# Shaping a nanobody against fructose-6-phosphate aldolase

An arginine projects from a helix of the Aerococcaceae fructose-6-phosphate aldolase, offering a binder a positive charge, a long flank to lean on and a backbone that can hydrogen bond. Our starting nanobody uses all three.

Target sequence: MKLVLDTANLDKIKDYVAYLPVEGVTTNPSILKKAGKIDVVERLNAIQEVIGADKDLHVQVVAKDYQGIVKDAHDILEAVNDRVCVKIPVNKEGLQAIKTLKAEGVRITATGIYSKIQALLAAELGADFLAPYVNRMLNLDTDPYEVISSVSYQLARTNSATEILAASFKNINQVTSALEAGAQYVTVGDDVVDKFVDNANIQKAVTDFSADWTAIHERDSFV

Starting nanobody: QVQLVESGGGSVQAGGSLRLSCAASGNTFSIFEMGWFRQGPGKEREGVASILIWFNFTYYTDSVKGRFTISQDNAKNTIYLQMNSLKPEDTAMYFCAGRDDDVTVLKSPSVADYWGRGTQVTVSS

Predicted structure:
Amino acid sequence: MKLVLDTANLDKIKDYVAYLPVEGVTTNPSILKKAGKIDVVERLNAIQEVIGADKDLHVQVVAKDYQGIVKDAHDILEAVNDRVCVKIPVNKEGLQAIKTLKAEGVRITATGIYSKIQALLAAELGADFLAPYVNRMLNLDTDPYEVISSVSYQLARTNSATEILAASFKNINQVTSALEAGAQYVTVGDDVVDKFVDNANIQKAVTDFSADWTAIHERDSFV
Amino acid sequence: QVQLVESGGGSVQAGGSLRLSCAASGNTFSIFEMGWFRQGPGKEREGVASILIWFNFTYYTDSVKGRFTISQDNAKNTIYLQMNSLKPEDTAMYFCAGRDDDVTVLKSPSVADYWGRGTQVTVSS
């Protein structure tokens, strides 16, 4: 499994990279807005520095029309770095932009995927990552795990280099279920990441073991 | 700051039609989803319809499917609710809502980031 962080909170990212196998960071306009009034380029450069030069940074375009999307992509690559994965929503304007940008060798994350046909069209255009929206599909009575498994099968059958970066999670079970269905990557918000290993039962057990050791050996450390 | 302004409410006889509008202004770049909620007298506010701004994907609560249509005009940052075959039980204050988050569908009042002031719809028998 490959873990990506869905946040622009620099302090949280620094904390996670200290103990989690972080492979990258995804952002979008909403995530960047939650960071407040910031210099967006400065924040993106700081995130890249924290995760390392070899880790993927995914930055979503703001424009909604074809020409604006292409301009946003070029502006992002110039302002941040040329290895950024440009996130483009899979709609008519986005598909046209993906086609143009892939011809230029730009790395692409096709996002906002709710259906098999969106994923397969983006993969055929050469998108590097597909981001199916797991929790949003569940909210719409669509089985995201069947979507992921079907797309994963088609990518394997056609020898596609495209990988699945599942997104939109509310809980740990959705994360592990997306991986079991065939996603290679998951991008996870800090509210869910914080729950991976930090629960009350674990905390109580550790506290009880430490109290037992101290009661017997009259010290807080092994030696 | 995002501001949402509804219009188009009013009174209509059962079987009639109304069209609601909601114009968004301010920093609207982050809005991922917009929609309509309604609150009848003495009732909880409930989701009616929503639309994903980037994709034109729509959601409808079961009681309005086939009668109501949500749509958008991105050039005007405006969504619409076309309400056909109106029933007395559709009588409510209708609220426009917006959401920045792309994780959860705009179905519950608790997940909305922005609200309009509402417009009254009254359907008489």

That arginine is the target's Arg136. Numbering runs sequentially along each chain, not by an antibody scheme, and both chains have a Ser30 and a Tyr114. All structures and binding effects here come from computer prediction, not the lab. Each candidate modifies the current lead, initially the starting nanobody.

## Phe32Ile and Tyr114Lys

Phe32Ile and Tyr114Lys in the binder produce looser predicted binding than the current lead. The binder's Phe32, in CDR1, rests against target Tyr133 and Arg136, while its CDR3 Tyr114 hydrogen bonds to target Lys33. The candidate has no reliable pose. Losing a ring or placing lysine near lysine could each be responsible.

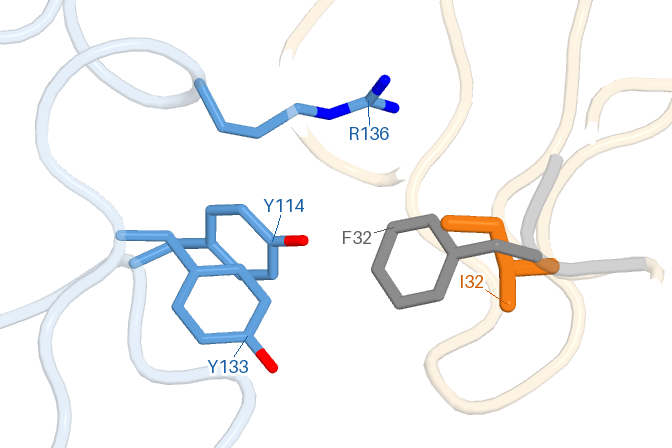
Phe32Ile near target Tyr114, Tyr133 and Arg136, with the old side chain gray, the new one orange and the target blue. Each close-up shows one of several predicted models, with close polar atoms joined by dashes; the text follows the consensus of the predictions, so the two can differ.

## Leu52Ile and Asp101Val

Due to Leu52Ile and Asp101Val, the modelled interaction is undermined. Leu52, in CDR2, lies against target Tyr114, and CDR3's Asp101 only grazes target Ser30, Lys34 and Arg136. No convincing pose emerges, so the cause is unclear, though removing an acid from these basic surroundings may hurt.

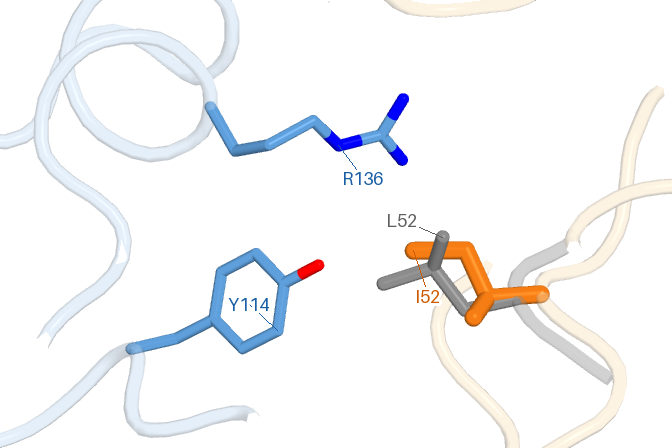
Leu52Ile beside target Tyr114 and Arg136.

## Asp100Gly

If we introduce Asp100Gly, we see looser predicted binding. This CDR3 aspartate forms a salt bridge with target Lys33 and a backbone hydrogen bond with target Ser30. Glycine removes the charge and frees the backbone, either of which might explain why the pose becomes uncertain.

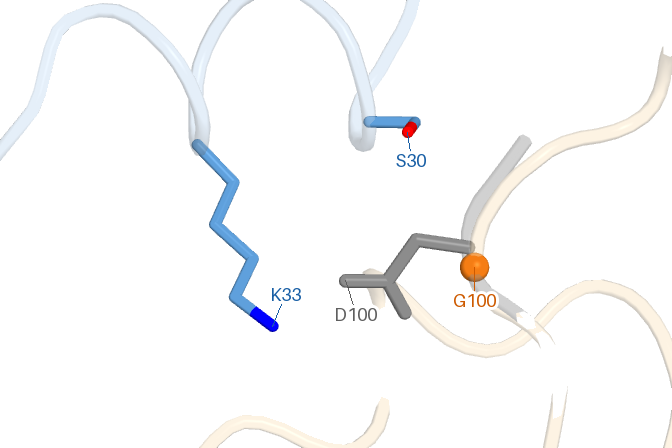
Asp100Gly beside target Ser30 and Lys33.

## Phe32Ile, Ile53Phe and Trp54Arg

The variant with Phe32Ile, Ile53Phe and Trp54Arg is predicted to bind far more weakly than the current lead, with no dependable pose. CDR2's Trp54 spreads across target Val62, Ala63, Lys64 and Pro89, with a backbone hydrogen bond to Asn91. Arginine seems a poor substitute there, but Phe32 also loses its ring and Ile53, which skims target Lys64, gains one.

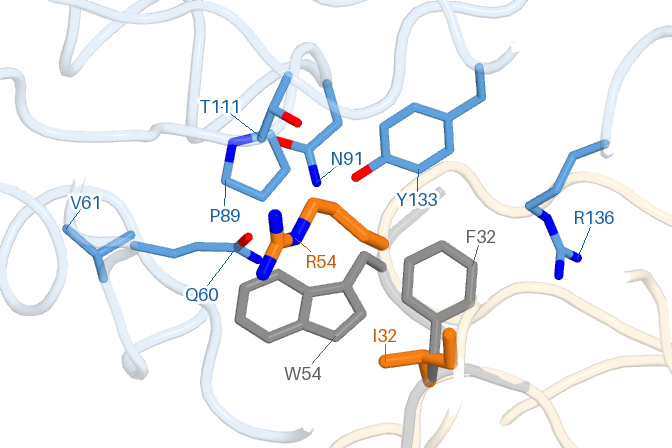
Trp54Arg and Phe32Ile laid onto the earlier pose, near target Pro89, Asn91, Tyr133 and Arg136.

## Phe29Leu, Trp54Leu and Val105Tyr

If the binder undergoes Phe29Leu, Trp54Leu and Val105Tyr, its complex is expected to form less readily. CDR1's Phe29 touches target Val62, Trp54 covers the neighboring patch, and CDR3's Val105 nestles against target Arg136, Asn139 and Leu140. The first two shrink while the last grows, and without a trustworthy pose we cannot separate their effects.

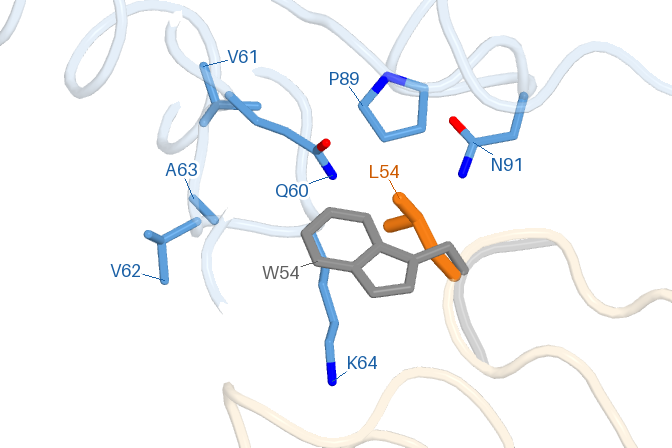
Trp54Leu laid onto the earlier pose, near target Val62, Ala63, Lys64 and Pro89.

## Phe55Val and Thr104Glu

Phe55Val and Thr104Glu produce tighter predicted binding than the current lead. In CDR2, valine keeps the contacts with target Gly112 and Tyr114 but gives up Pro89 and Val90. In CDR3, glutamate preserves the backbone hydrogen bond to target Arg136 and adds packing and a salt bridge with Lys170.

That charge pair is a plausible source of the gain, although neither substitution is tested alone. Binder Asp101 and Asp102 also gain backbone hydrogen bonds, while Phe32 slips off its partners. Both substitutions carry forward.

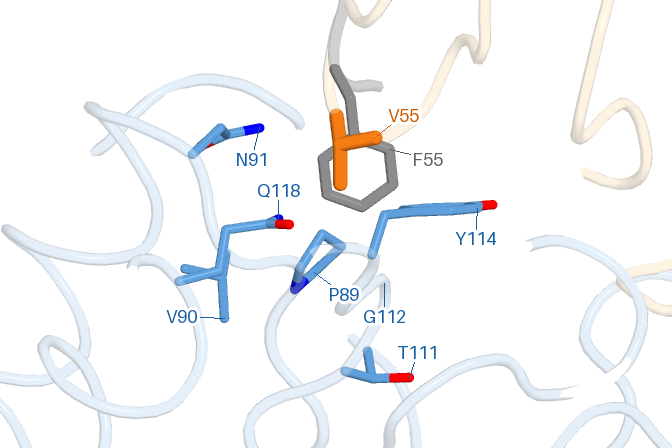
Phe55Val among target Pro89, Val90, Gly112 and Tyr114.

## Asn27Tyr, Phe29Trp and Val55Leu

Due to Asn27Tyr, Phe29Trp and Val55Leu, the computed interaction is weakened. Binder position 27 still only brushes target Lys33, and Trp29 trades target Val62 for Pro29. Leu55 regains target Pro89 and Val90, while binder Asp101 swaps its bond to Arg136 for a salt bridge with Lys34. The contacts offer no clear explanation for the decline.

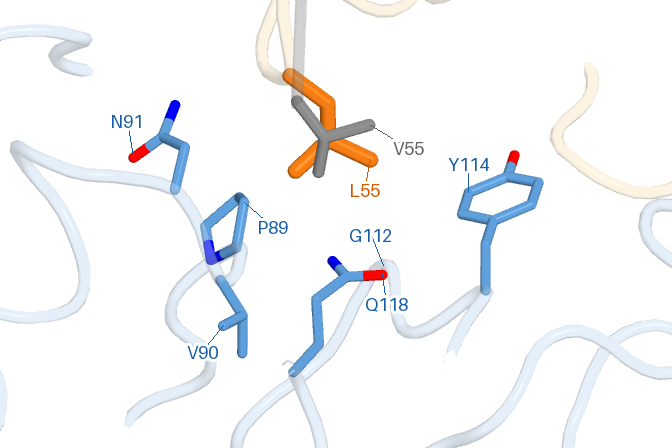
Val55Leu among target Pro89, Val90, Gly112 and Tyr114.

## Leu52Glu

Introduce Leu52Glu, and predicted binding tightens. Leucine simply leans on target Tyr114, whereas glutamate hydrogen bonds to it, and an acid may also suit the nearby Arg136. Binder Phe32 returns to target Tyr133 and Arg136, although Phe29 leaves Val62. This candidate becomes the current lead.

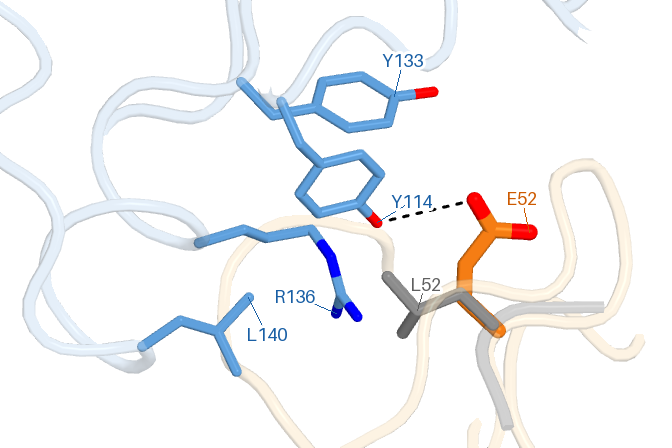
Leu52Glu near target Tyr114, Tyr133, Arg136 and Leu140.

## Val105Trp

The Val105Trp variant's modelled binding is far weaker than that of the current lead. Valine fits against target Arg136, Asn139 and Leu140 while its backbone hydrogen bonds to Asn139. Tryptophan yields no credible pose, suggesting that its large ring cannot fit.

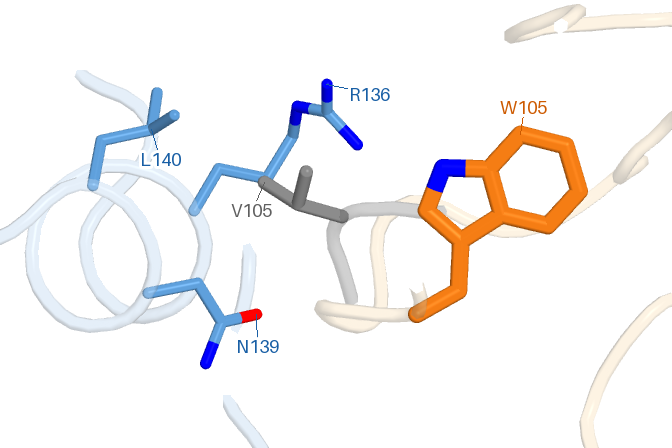
Val105Trp laid onto the earlier pose, beside target Arg136, Asn139 and Leu140.

## Phe57Leu, Arg99Gln and Val111Leu

With Phe57Leu, Arg99Gln and Val111Leu, the complex is expected to form more readily. CDR2's Leu57 stays on target Tyr114 but releases Leu140. In CDR3, Gln99 just grazes target Arg136, and position 111 still makes no lasting contact.

Binder Val103 gains packing on target Ser168 and Phe169, though Glu52 loses its hydrogen bond. Removing a positive charge near Arg136 may help, but no substitution can take sole credit. All three are kept.

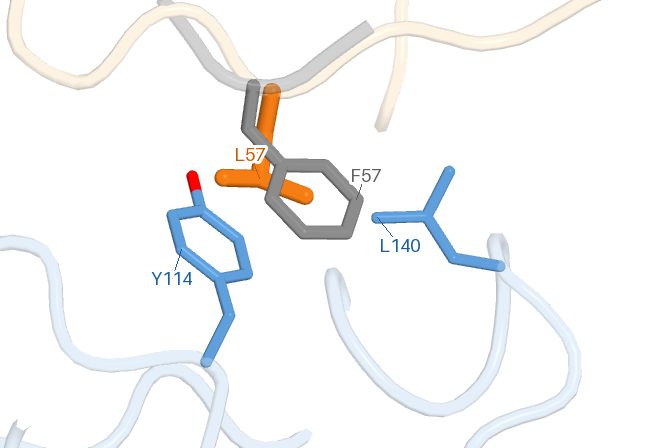
Phe57Leu beside target Tyr114 and Leu140.

## Glu52Leu, Leu57Phe and Glu104Thr

Glu52Leu, Leu57Phe and Glu104Thr, all reversions to starting residues, produce looser predicted binding than the current lead. Leu52 settles on target Tyr114 and Phe57 reaches Gln118, but Thr104 forfeits the salt bridge and packing with Lys170. Binder Phe32 also shifts away from target Tyr133 and Arg136. The result is consistent with the acids being useful, without isolating either.

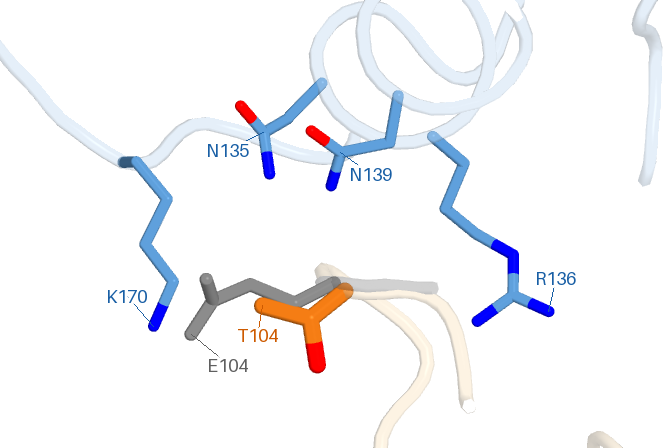
Glu104Thr near target Asn135, Arg136, Asn139 and Lys170.

## Ser30Arg

Due to Ser30Arg, the modelled interaction suffers. The binder's CDR1 serine touches target Ser30 and Lys33 and hydrogen bonds to the lysine. Arginine keeps only the packing on Lys33, and binder Tyr114 loses its own bond to that residue. A bulky cation probably makes an awkward neighbor for the lysine.

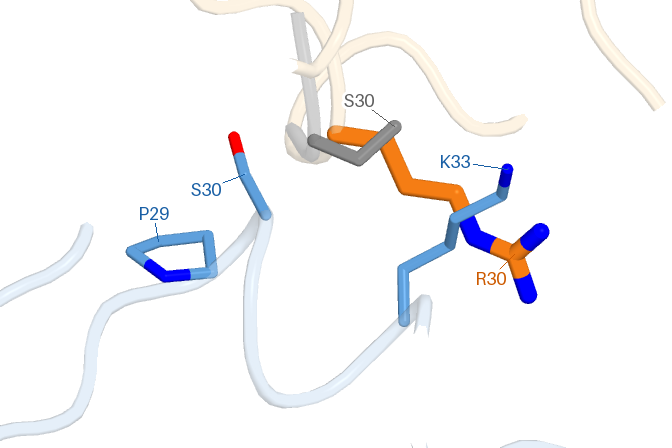
Ser30Arg near target Pro29, Ser30 and Lys33.

## Ser30Gly

If we introduce Ser30Gly instead, predicted binding holds steady. Glycine gives up serine's bond to target Lys33 but makes a backbone hydrogen bond to target Ser30. Binder Phe29 gains contacts with target Pro29, Lys33 and Val62, which may compensate. The current lead keeps its serine.

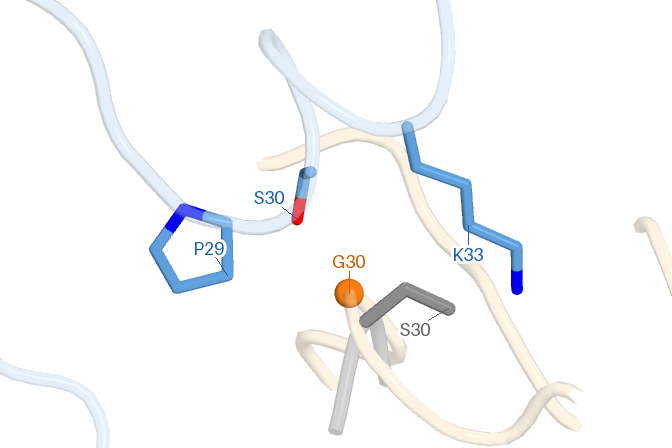
Ser30Gly near target Pro29, Ser30 and Lys33.

## Val55Asn

The Val55Asn variant is computed to bind more weakly than the current lead. Asparagine hydrogen bonds to the backbone of target Gly112 but loses valine's packing on Gly112 and Tyr114. Binder Val103 also leaves target Phe169. The new bond apparently does not repay the loss of nonpolar contact.

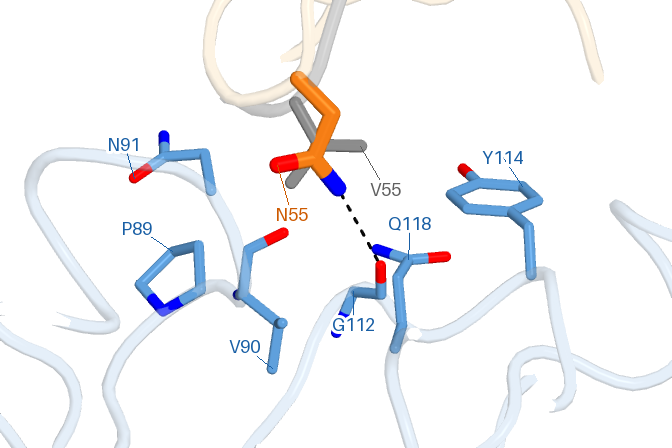
Val55Asn near target Pro89, Gly112 and Tyr114.

## Val105Leu

If the binder undergoes Val105Leu, its complex is predicted to form far less readily. Leucine is only slightly larger, yet no reliable pose remains to replace valine's fit against target Arg136, Asn139 and Leu140. Alongside the tryptophan and tyrosine candidates, this suggests a tight space suited to a short, branched side chain.

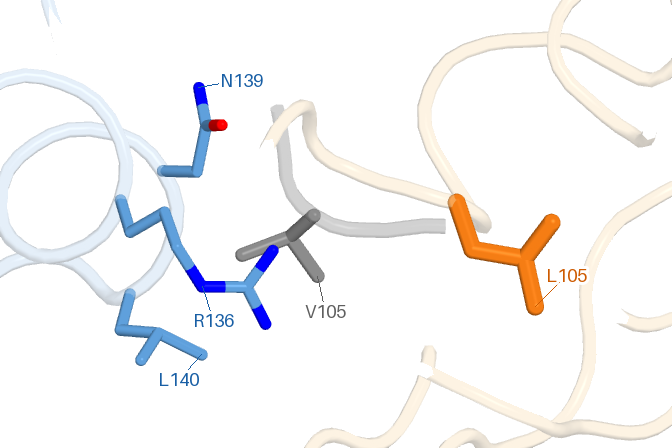
Val105Leu laid onto the earlier pose, beside target Arg136, Asn139 and Leu140.

## What this target wants

The best design carries Leu52Glu, Phe55Val, Phe57Leu, Arg99Gln, Thr104Glu and Val111Leu. Its modelled interface is confident, and its predicted binding is far better than the starting nanobody's.

Final nanobody: QVQLVESGGGSVQAGGSLRLSCAASGNTFSIFEMGWFRQGPGKEREGVASIEIWVNLTYYTDSVKGRFTISQDNAKNTIYLQMNSLKPEDTAMYFCAGQDDDVEVLKSPSLADYWGRGTQVTVSS

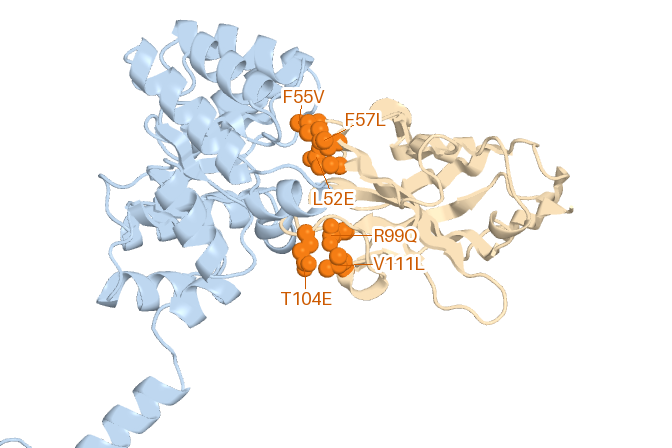
The final complex, with the target pale blue, the binder pale orange and substituted side chains as orange spheres.

The predictions favor a closely fitting CDR3: Val103 against target Asn135, Ser168 and Phe169, Glu104 paired with Lys170, and Val105 against Arg136, Asn139 and Leu140, all secured by backbone hydrogen bonds. They also favor keeping the acids at binder positions 52 and 100, although neither holds a steady contact in the final model.

In CDR2, the preferred design lays Trp54 across the target's Val62 and Pro89, with nonpolar Val55 and Leu57 on its Tyr114. In CDR1, Phe32 and Glu33 engage target Arg136, and a small residue suits position 30. The binder's two aromatic anchors, Phe32 and Trp54, look worth preserving, though they were only changed in combination.

The predictions disfavor arginine at binder position 30, asparagine at 55 and, most sharply, anything larger than valine at 105.